Designing a minibinder for an M23 peptidase domain protein

The target is a peptidase M23 domain-containing protein from Longimycelium tulufanense, possibly just one domain of it. Its site consists mostly of loops, which offer aromatic side chains, exposed backbone and several polar groups.

Target sequence: MPVRSAEANSRPQFQLPFQCGQKWRAVTRDNHSPNPHSLDLFRVGGETSGQPVLASAAGQVRLSGWDSGGGWMVEIDHGSDWGTSYLHLIEKSTAEEGQRVERGQQIGIVGSSGASSAPHLHYQQWIGHQNNTVRAVFNGVEVTVAPGKDEILTSHNCFWDFSDGTGPWH

Starting 77-residue binder: MSAEQILEEAKILLEGAEEFYDKNRDDMTDEERAEFEKAIRDIRDAIDSGASAEELKRALKAFYDLKMKYLEKKENQ

Folding the sequences together gives this model.
């Protein structure tokens, strides 16, 4: 009996993958790959290209490399079959496959590499496999983004971490 | 982190707490709403009084714990 199926139900506490306080416009479309739950993220009130990309939650880097569609990209395994994907980075991430990262740790820089017509971050939250991308939840709040319905999101990916009762501050 | 940076991020986290509550309050019990409103007020009061990093952490943690309890309950429905 695989124990992994019982572990797949808990969603990690994901935060927006950008610096604390930044505002980003989330956009999707009917034919978004792999499905419309995938998000294209554009910075509000500043330059999109060049912004740090931060891990949405702690996990282990599953993939760090080049893809013809996704460009420079990272995938993080968050346990319990959850993962996140970060595409179109400006260059290869310094985070290596197998490396453990903490929430808020920089894993890349927003670019337009691969099959991308303008700087943005393509971002997915998925279960089991990246093709099973599901509706994103940030800071415990489900996104309302849908084709034709953009949403502005504020990052709460801040230095405070209370998941084990200690936080990053001592 | 400087005291100023700690306080600035606490303000951002307060906004996130308020957003979380506003989005979920209609699905909460009266007791849950009261608990969340108190936790949010305590964060705001700590920020407004210039409380120490320890006091800010305690107020933010209290909210975080309530949020995790609520989300766990909601996932089991």
């Amino acid at each position: 009996m695989p124990v992994r199926s019982a572990e797949a139900n808990s969603r990690p506490q994901f935060q927006l993958p950008f610096q604390c306080g930044q505002k980003w416009r989330a956009v999707t479309r009917d034919n978004h790959s792999p499905n419309p739950h995938s998000l294209d993220l554009f910075r509000v009130g500043g330059e999109t290209s060049g912004q740090p990309v931060l891990a949405s939650a702690a996990g282990q880097v599953r993939l760090s490399g080049w893809d013809s569609g996704g460009g420079w990209m990272v995938e993080i395994d968050h346990g319990s079959d959850w993962g996140t994907s970060y595409l179109h980075l400006i260059e290869k991430s310094t985070a290596e496959e197998g490396q453990r990262v903490e929430r808020g740790q920089q894993i890349g820089i927003v670019g337009s590499s691969g099959a991308s017509s303008a700087p943005h971050l393509h971002y997915q939250q998925w279960i089991g496999h990246q093709n099973n991308t599901v509706r994103a939840v940030f800071n415990g709040v489900e996104v309302t983004v849908a084709p034709g319905k953009d949403e502005i999101l504020t990052s709460h990916n801040c230095f405070w971490d209370f998941s084990d009762g200690t936080g990053p501050w001592h | 982190m400087s005291a100023e940076q700690i306080l600035e991020e606490a303000k951002i986290l307060l906004e996130g707490a308020e957003e979380f509550y506003d989005k979920n309050r209609d699905d909460m019990t009266d007791e849950e709403r009261a608990e969340f409103e108190k936790a949010i007020r305590d964060i705001r009061d700590a920020i407004d009084s210039g409380a120490s990093a320890e006091e800010l952490k305690r107020a933010l943690k209290a909210f975080y714990d309530l949020k995790m309890k609520y989300l766990e309950k909601k996932e089991n429905q």

The binder's first helix lies along target C20, G21, G140, V141 and the stretch from H156 to W160, while its third helix meets target W160, F162 and S163. All structures here are predicted, and every verdict on binding is computed from them rather than measured. Each variant is compared with the parent, the best design so far, and edits are always to the binder.

1. Problem: Binder E9 touches target C20, C158 and F159 and hydrogen-bonds to the F159 backbone. What does E9->Q do?

Solution: It is predicted to stabilize the complex and is carried forward. Glutamine keeps those contacts, while binder A10 gains target W160 and binder E75 bonds to target S10. A neutral amide may suit this largely nonpolar patch better than a charge.

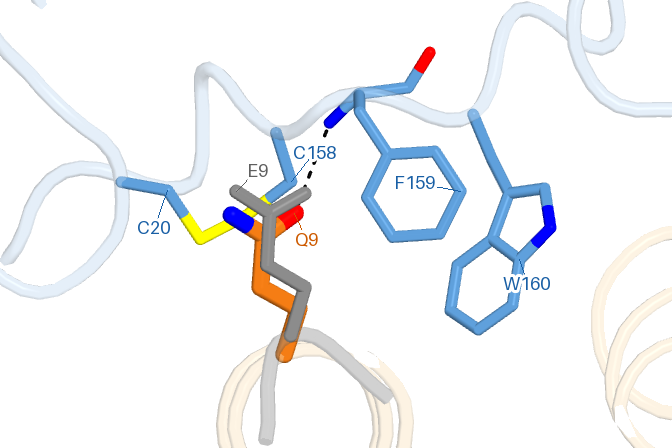
E9->Q beside target C20, C158 and F159, with the old side chain gray, the new one orange and target residues blue. In every panel, a dashed line is a polar contact in that particular model; only those that persist from model to model count as bonds in the text.

2. Problem: Binder K23 grazes target V141, K61 meets target F162, and Y64 meets target F162 and S163. What follows from K23->R, K61->R and Y64->H?

Solution: Predicted stability is about the same, so the parent stays. R23 and H64 bond to the backbone of target E142 and F162, respectively, and R61 retains F162. Losing the S163 contact may offset the added bonds.

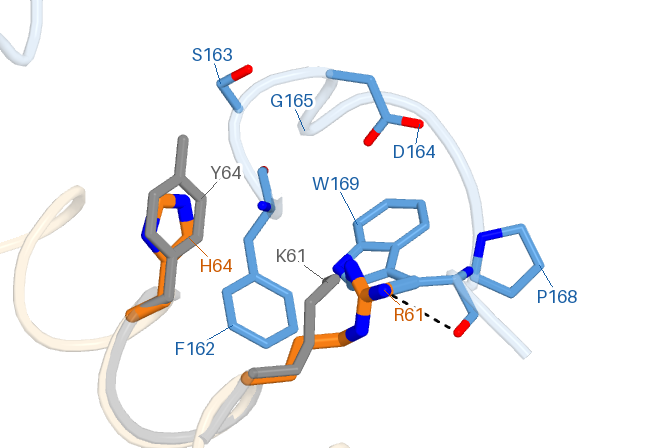
K61->R and Y64->H near target F162 and S163.

3. Problem: Binder M1, I6 and K61 touch target F159, W160 and F162, respectively. How do M1->F, I6->L and K61->R fare?

Solution: By the model, this variant is far less likely to bind. All three positions keep their partners and L6 even adds contacts, but binder A10 loses target W160. These changes do not readily explain so large a drop.

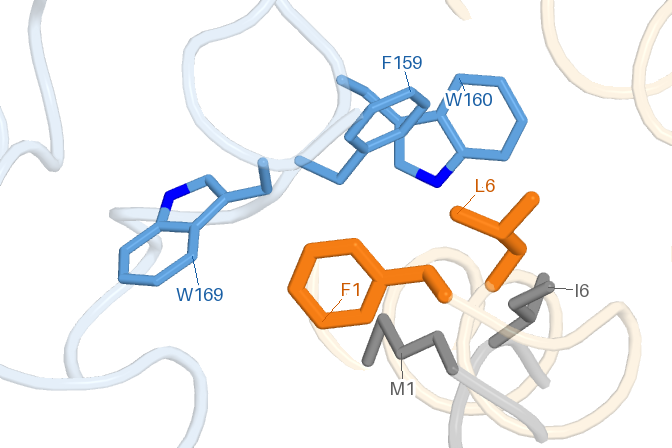
I6->L and M1->F near target F159, W160 and W169.

4. Problem: Binder K67 hydrogen-bonds to target N139, and E75 to target S10. What happens with K67->Q and E75->A?

Solution: The pair is predicted to stabilize the complex, and both edits join the parent. Q67 bonds to target Q13 and the N139 backbone, while A75 rests against target N9. The amide's bridging of two loops may help, though neither edit is tested alone.

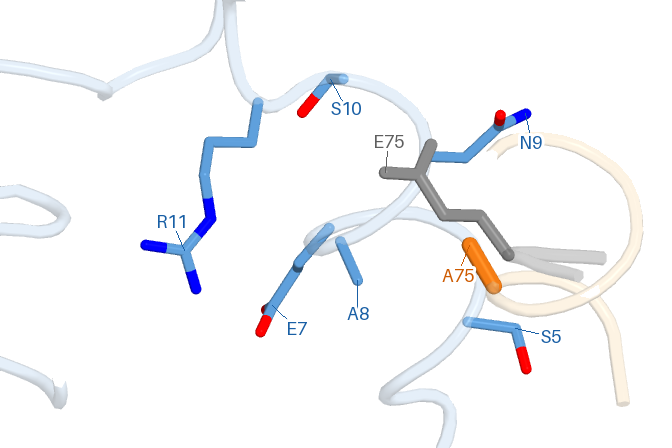
E75->A near target N9 and S10.

5. Problem: Binder I12 sits against target C20 and G21. Does I12->V matter?

Solution: The variant is about as likely to bind, by the model, and is not kept. Valine holds both contacts and adds target C158, suggesting that either branched side chain fits.

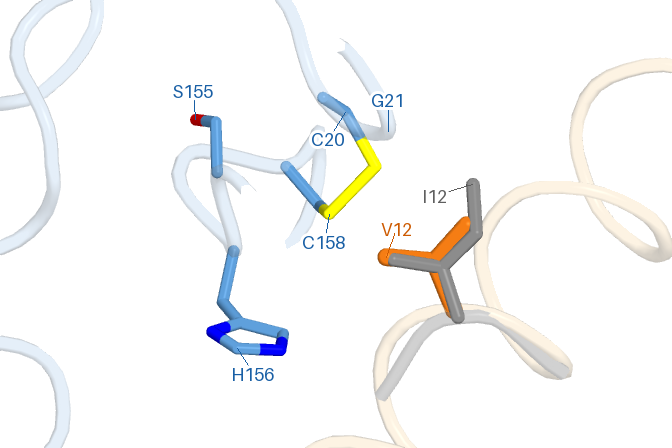
I12->V beside target C20, G21 and C158.

6. Problem: Binder A75 touches target N9. What is the effect of A75->T?

Solution: Predicted stability hardly moves, and alanine stays. Threonine only brushes target S10, so this end of the third helix probably contributes little.

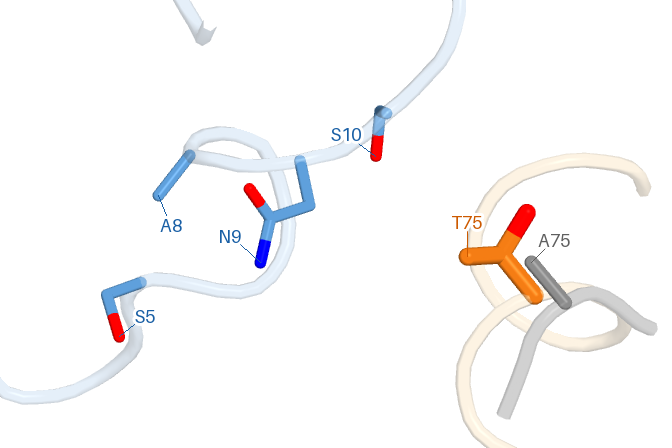
A75->T near target A8, N9 and S10.

7. Problem: Binder K57 lies against target W160, F162 and W169. What does K57->Y bring?

Solution: The model finds binding about equally likely, and the parent stands. Tyrosine keeps those partners, reaches target G167 and P168, and bonds to the G167 backbone. Lysine's long carbon chain may already supply the packing that matters.

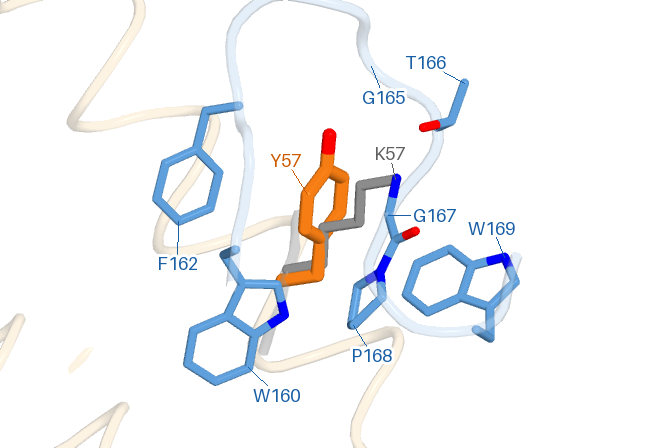
K57->Y among target W160, F162, G167, P168 and W169.

8. Problem: Binder F20 covers target G140 and V141, and L56 grazes target W160. What comes of F20->W with L56->F?

Solution: Together they are predicted to destabilize the complex greatly. W20 adds a bond to the target G140 backbone, but F56 finds no lasting partner. The binder shifts, its I6 and A10 leaving target W160 and its K61 leaving target F162. Extra bulk at either position may unseat the helices.

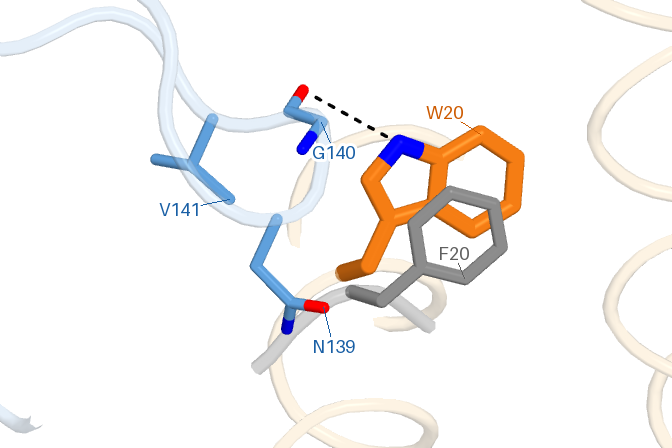
F20->W beside target N139, G140 and V141.

9. Problem: Binder I12 touches target C20 and G21, E19 skims target V141 and H156, and N24 skims target G140. How do I12->V, E19->H and N24->K fare?

Solution: This variant is more likely to bind, by the model, and becomes the parent. V12 adds target H156 and C158, H19 leans on target V141, and K24 forms a salt bridge with target E142. Binder E15 also gains a bond to target H156. Since I12->V alone changes little, the gain probably involves H19, K24 or both.

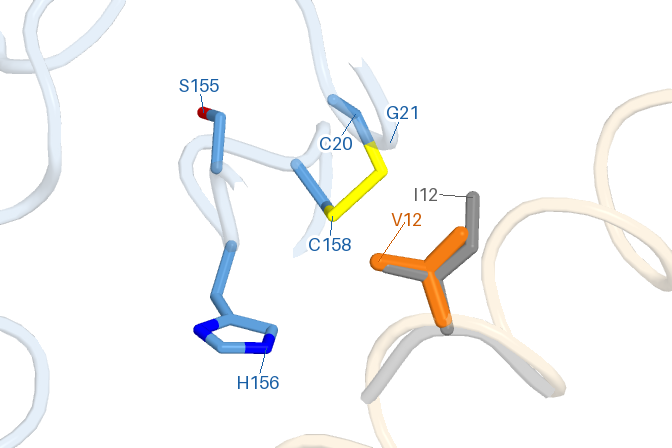
I12->V beside target C20, G21, H156 and C158.

10. Problem: Binder V12 meets target C20, G21, H156 and C158. Binder K61 and Y64 touch target F162, and Y64 also bonds to the target S163 backbone. What do V12->L, K61->Y and Y64->A do?

Solution: They are predicted to destabilize the complex. The binder shifts, L12 loses H156 and C158, and Y61 and A64 end up near target P168, away from F162. Removing the Y64 ring may cost an anchor, but the edits cannot be separated.

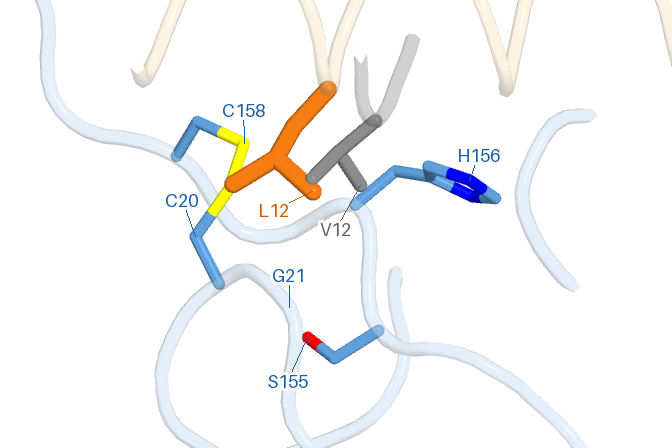
V12->L near target C20, G21, H156 and C158.

11. Problem: Binder L60 nestles against target W160 and F162. What follows from L60->E?

Solution: Predicted stability is essentially unchanged, and leucine stays. Glutamate still touches F162 and hydrogen-bonds to W160, which may repay the cost of placing a charge beside aromatic rings.

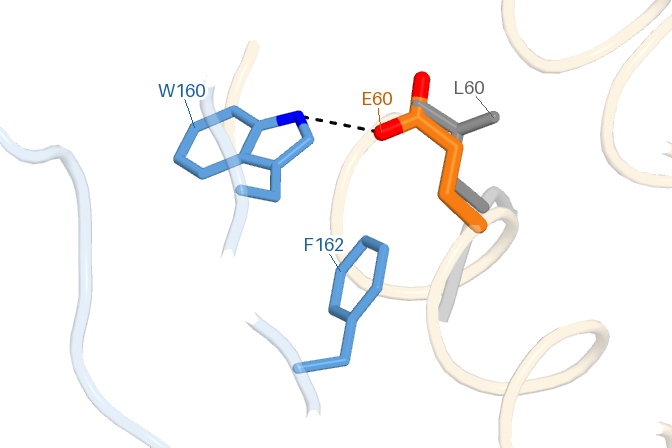
L60->E beside target W160 and F162.

12. Problem: Binder V12 contacts target C20, G21, H156 and C158, while G16 lightly touches target N139 and H156. What about V12->W with G16->T?

Solution: Binding becomes far less likely, by the model. The binder cannot be placed reliably, so its new contacts are unknown. Plausibly, the first helix runs too close to the target for one or both larger side chains.

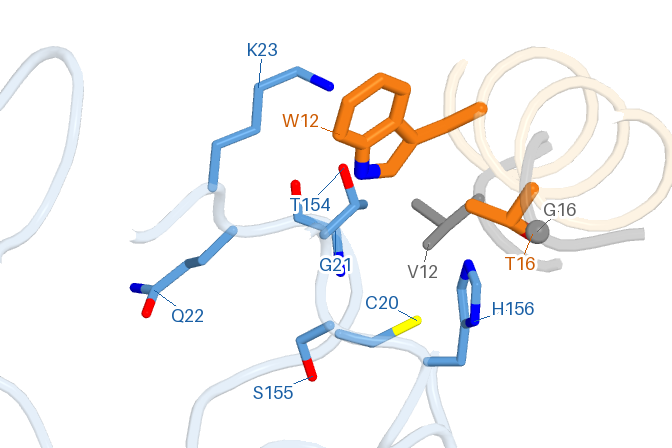
V12->W and G16->T with target C20, G21 and H156.

13. Problem: Binder E15 bonds to target H156, K57 touches target W160 and F162, and Y70 has no regular target partner. What results from E15->D, K57->Y and Y70->F?

Solution: The complex is predicted to be about as stable, and the parent remains. The shorter D15 loses H156, Y57 again spreads over target G167 to W169, and F70 stays uninvolved. The loss and gain may cancel, or both may be minor.

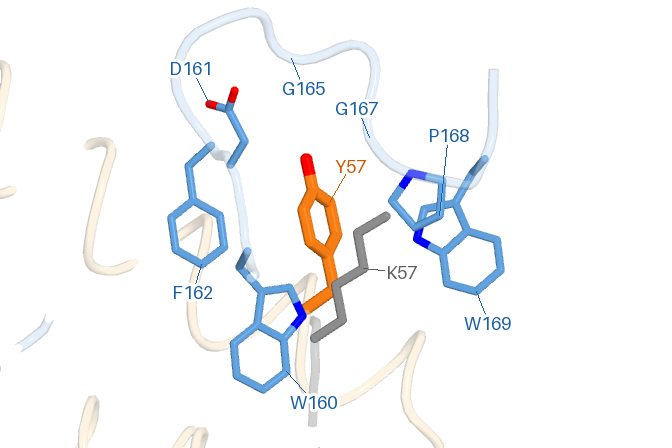
K57->Y near target W160, F162, P168 and W169.

14. Problem: Binder V12 touches target C20, G21, H156 and C158. What does reverting it with V12->I do?

Solution: By the model, binding is about as likely as before, so valine stays. Isoleucine touches only C20 and G21, suggesting that valine's other contacts count for little.

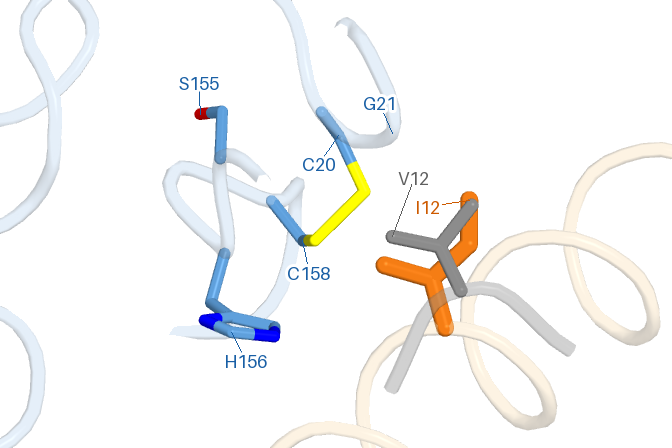
V12->I beside target C20, G21, H156 and C158.

15. Problem: Binder E15 bonds to target H156, F20 covers target G140 and V141, and L60 meets target W160 and F162. How do E15->K, F20->Y and L60->R fare?

Solution: They are predicted to destabilize the complex severely. No dependable arrangement emerges, so contacts cannot identify the cause. Either new positive charge, or the added hydroxyl at position 20, could be responsible.

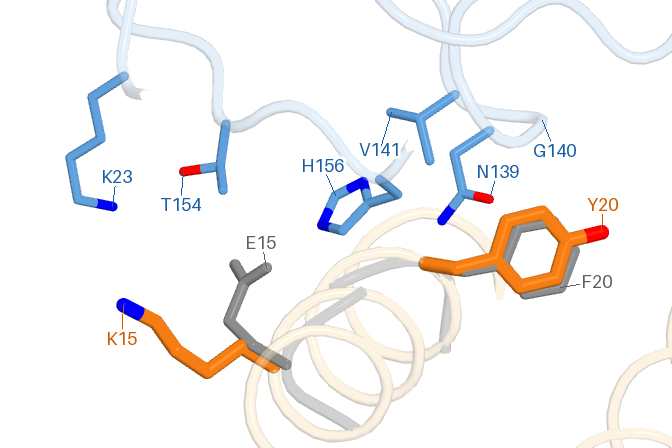
F20->Y and E15->K, laid onto the parent's pose, near target G140, V141 and H156.

16. Problem: Binder I6 touches target F159 and W160, K24 pairs with target E142, and K57 lies along target W160 and F162. What happens with I6->A, K24->L and K57->D?

Solution: The variant is less likely to bind, by the model. A6 loses F159, L24 gives up the salt bridge, and binder M1 and A10 lose their aromatic partners. D57 bonds to target W160 and S163, and binder K61 pairs with target D164, but these polar gains apparently fail to compensate.

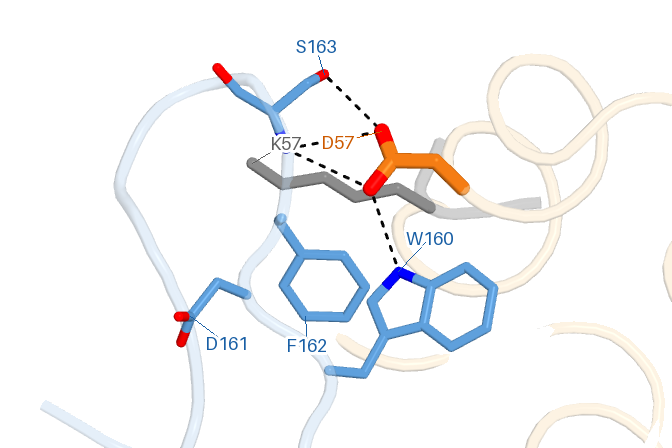
K57->D beside target W160, F162 and S163.

The best design is variant 9, which carries E9->Q, I12->V, E19->H, N24->K, K67->Q and E75->A. By the model, it is far more likely to bind than the starting design, and its interface is predicted with confidence.

Final sequence: MSAEQILEQAKVLLEGAEHFYDKKRDDMTDEERAEFEKAIRDIRDAIDSGASAEELKRALKAFYDLQMKYLEKKANQ

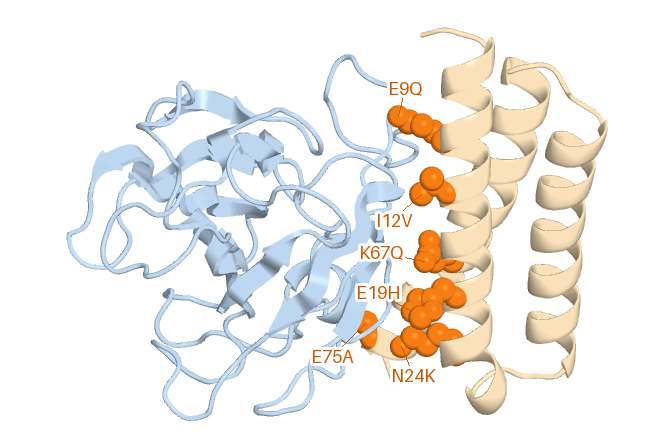
The final complex, with the target pale blue, the binder pale orange and side chains that differ from the start as orange spheres.

The predictions favor a binder that covers target F159, W160 and F162 with nonpolar surface, supplied here by binder M1, I6, A10, L13, L60, Y64 and the carbon chains of K57 and K61. Near target C20, they favor neutral glutamine at binder position 9, the only edit shown to help alone, and valine or isoleucine at 12. As parts of combined edits, they also favor histidine at 19 against target V141, lysine at 24 facing target E142, and glutamine at 67 bonding to the target N139 backbone.

Binder Y57, E60 and T75 are tolerated without predicted benefit, so added contacts alone are a poor guide. The predictions disfavor variants that add bulk at 12 and 16 or at 20 and 56, alter I6, trim Y64 to alanine, or place positive charges at 15 and 60, although each of these warnings comes from several edits made together.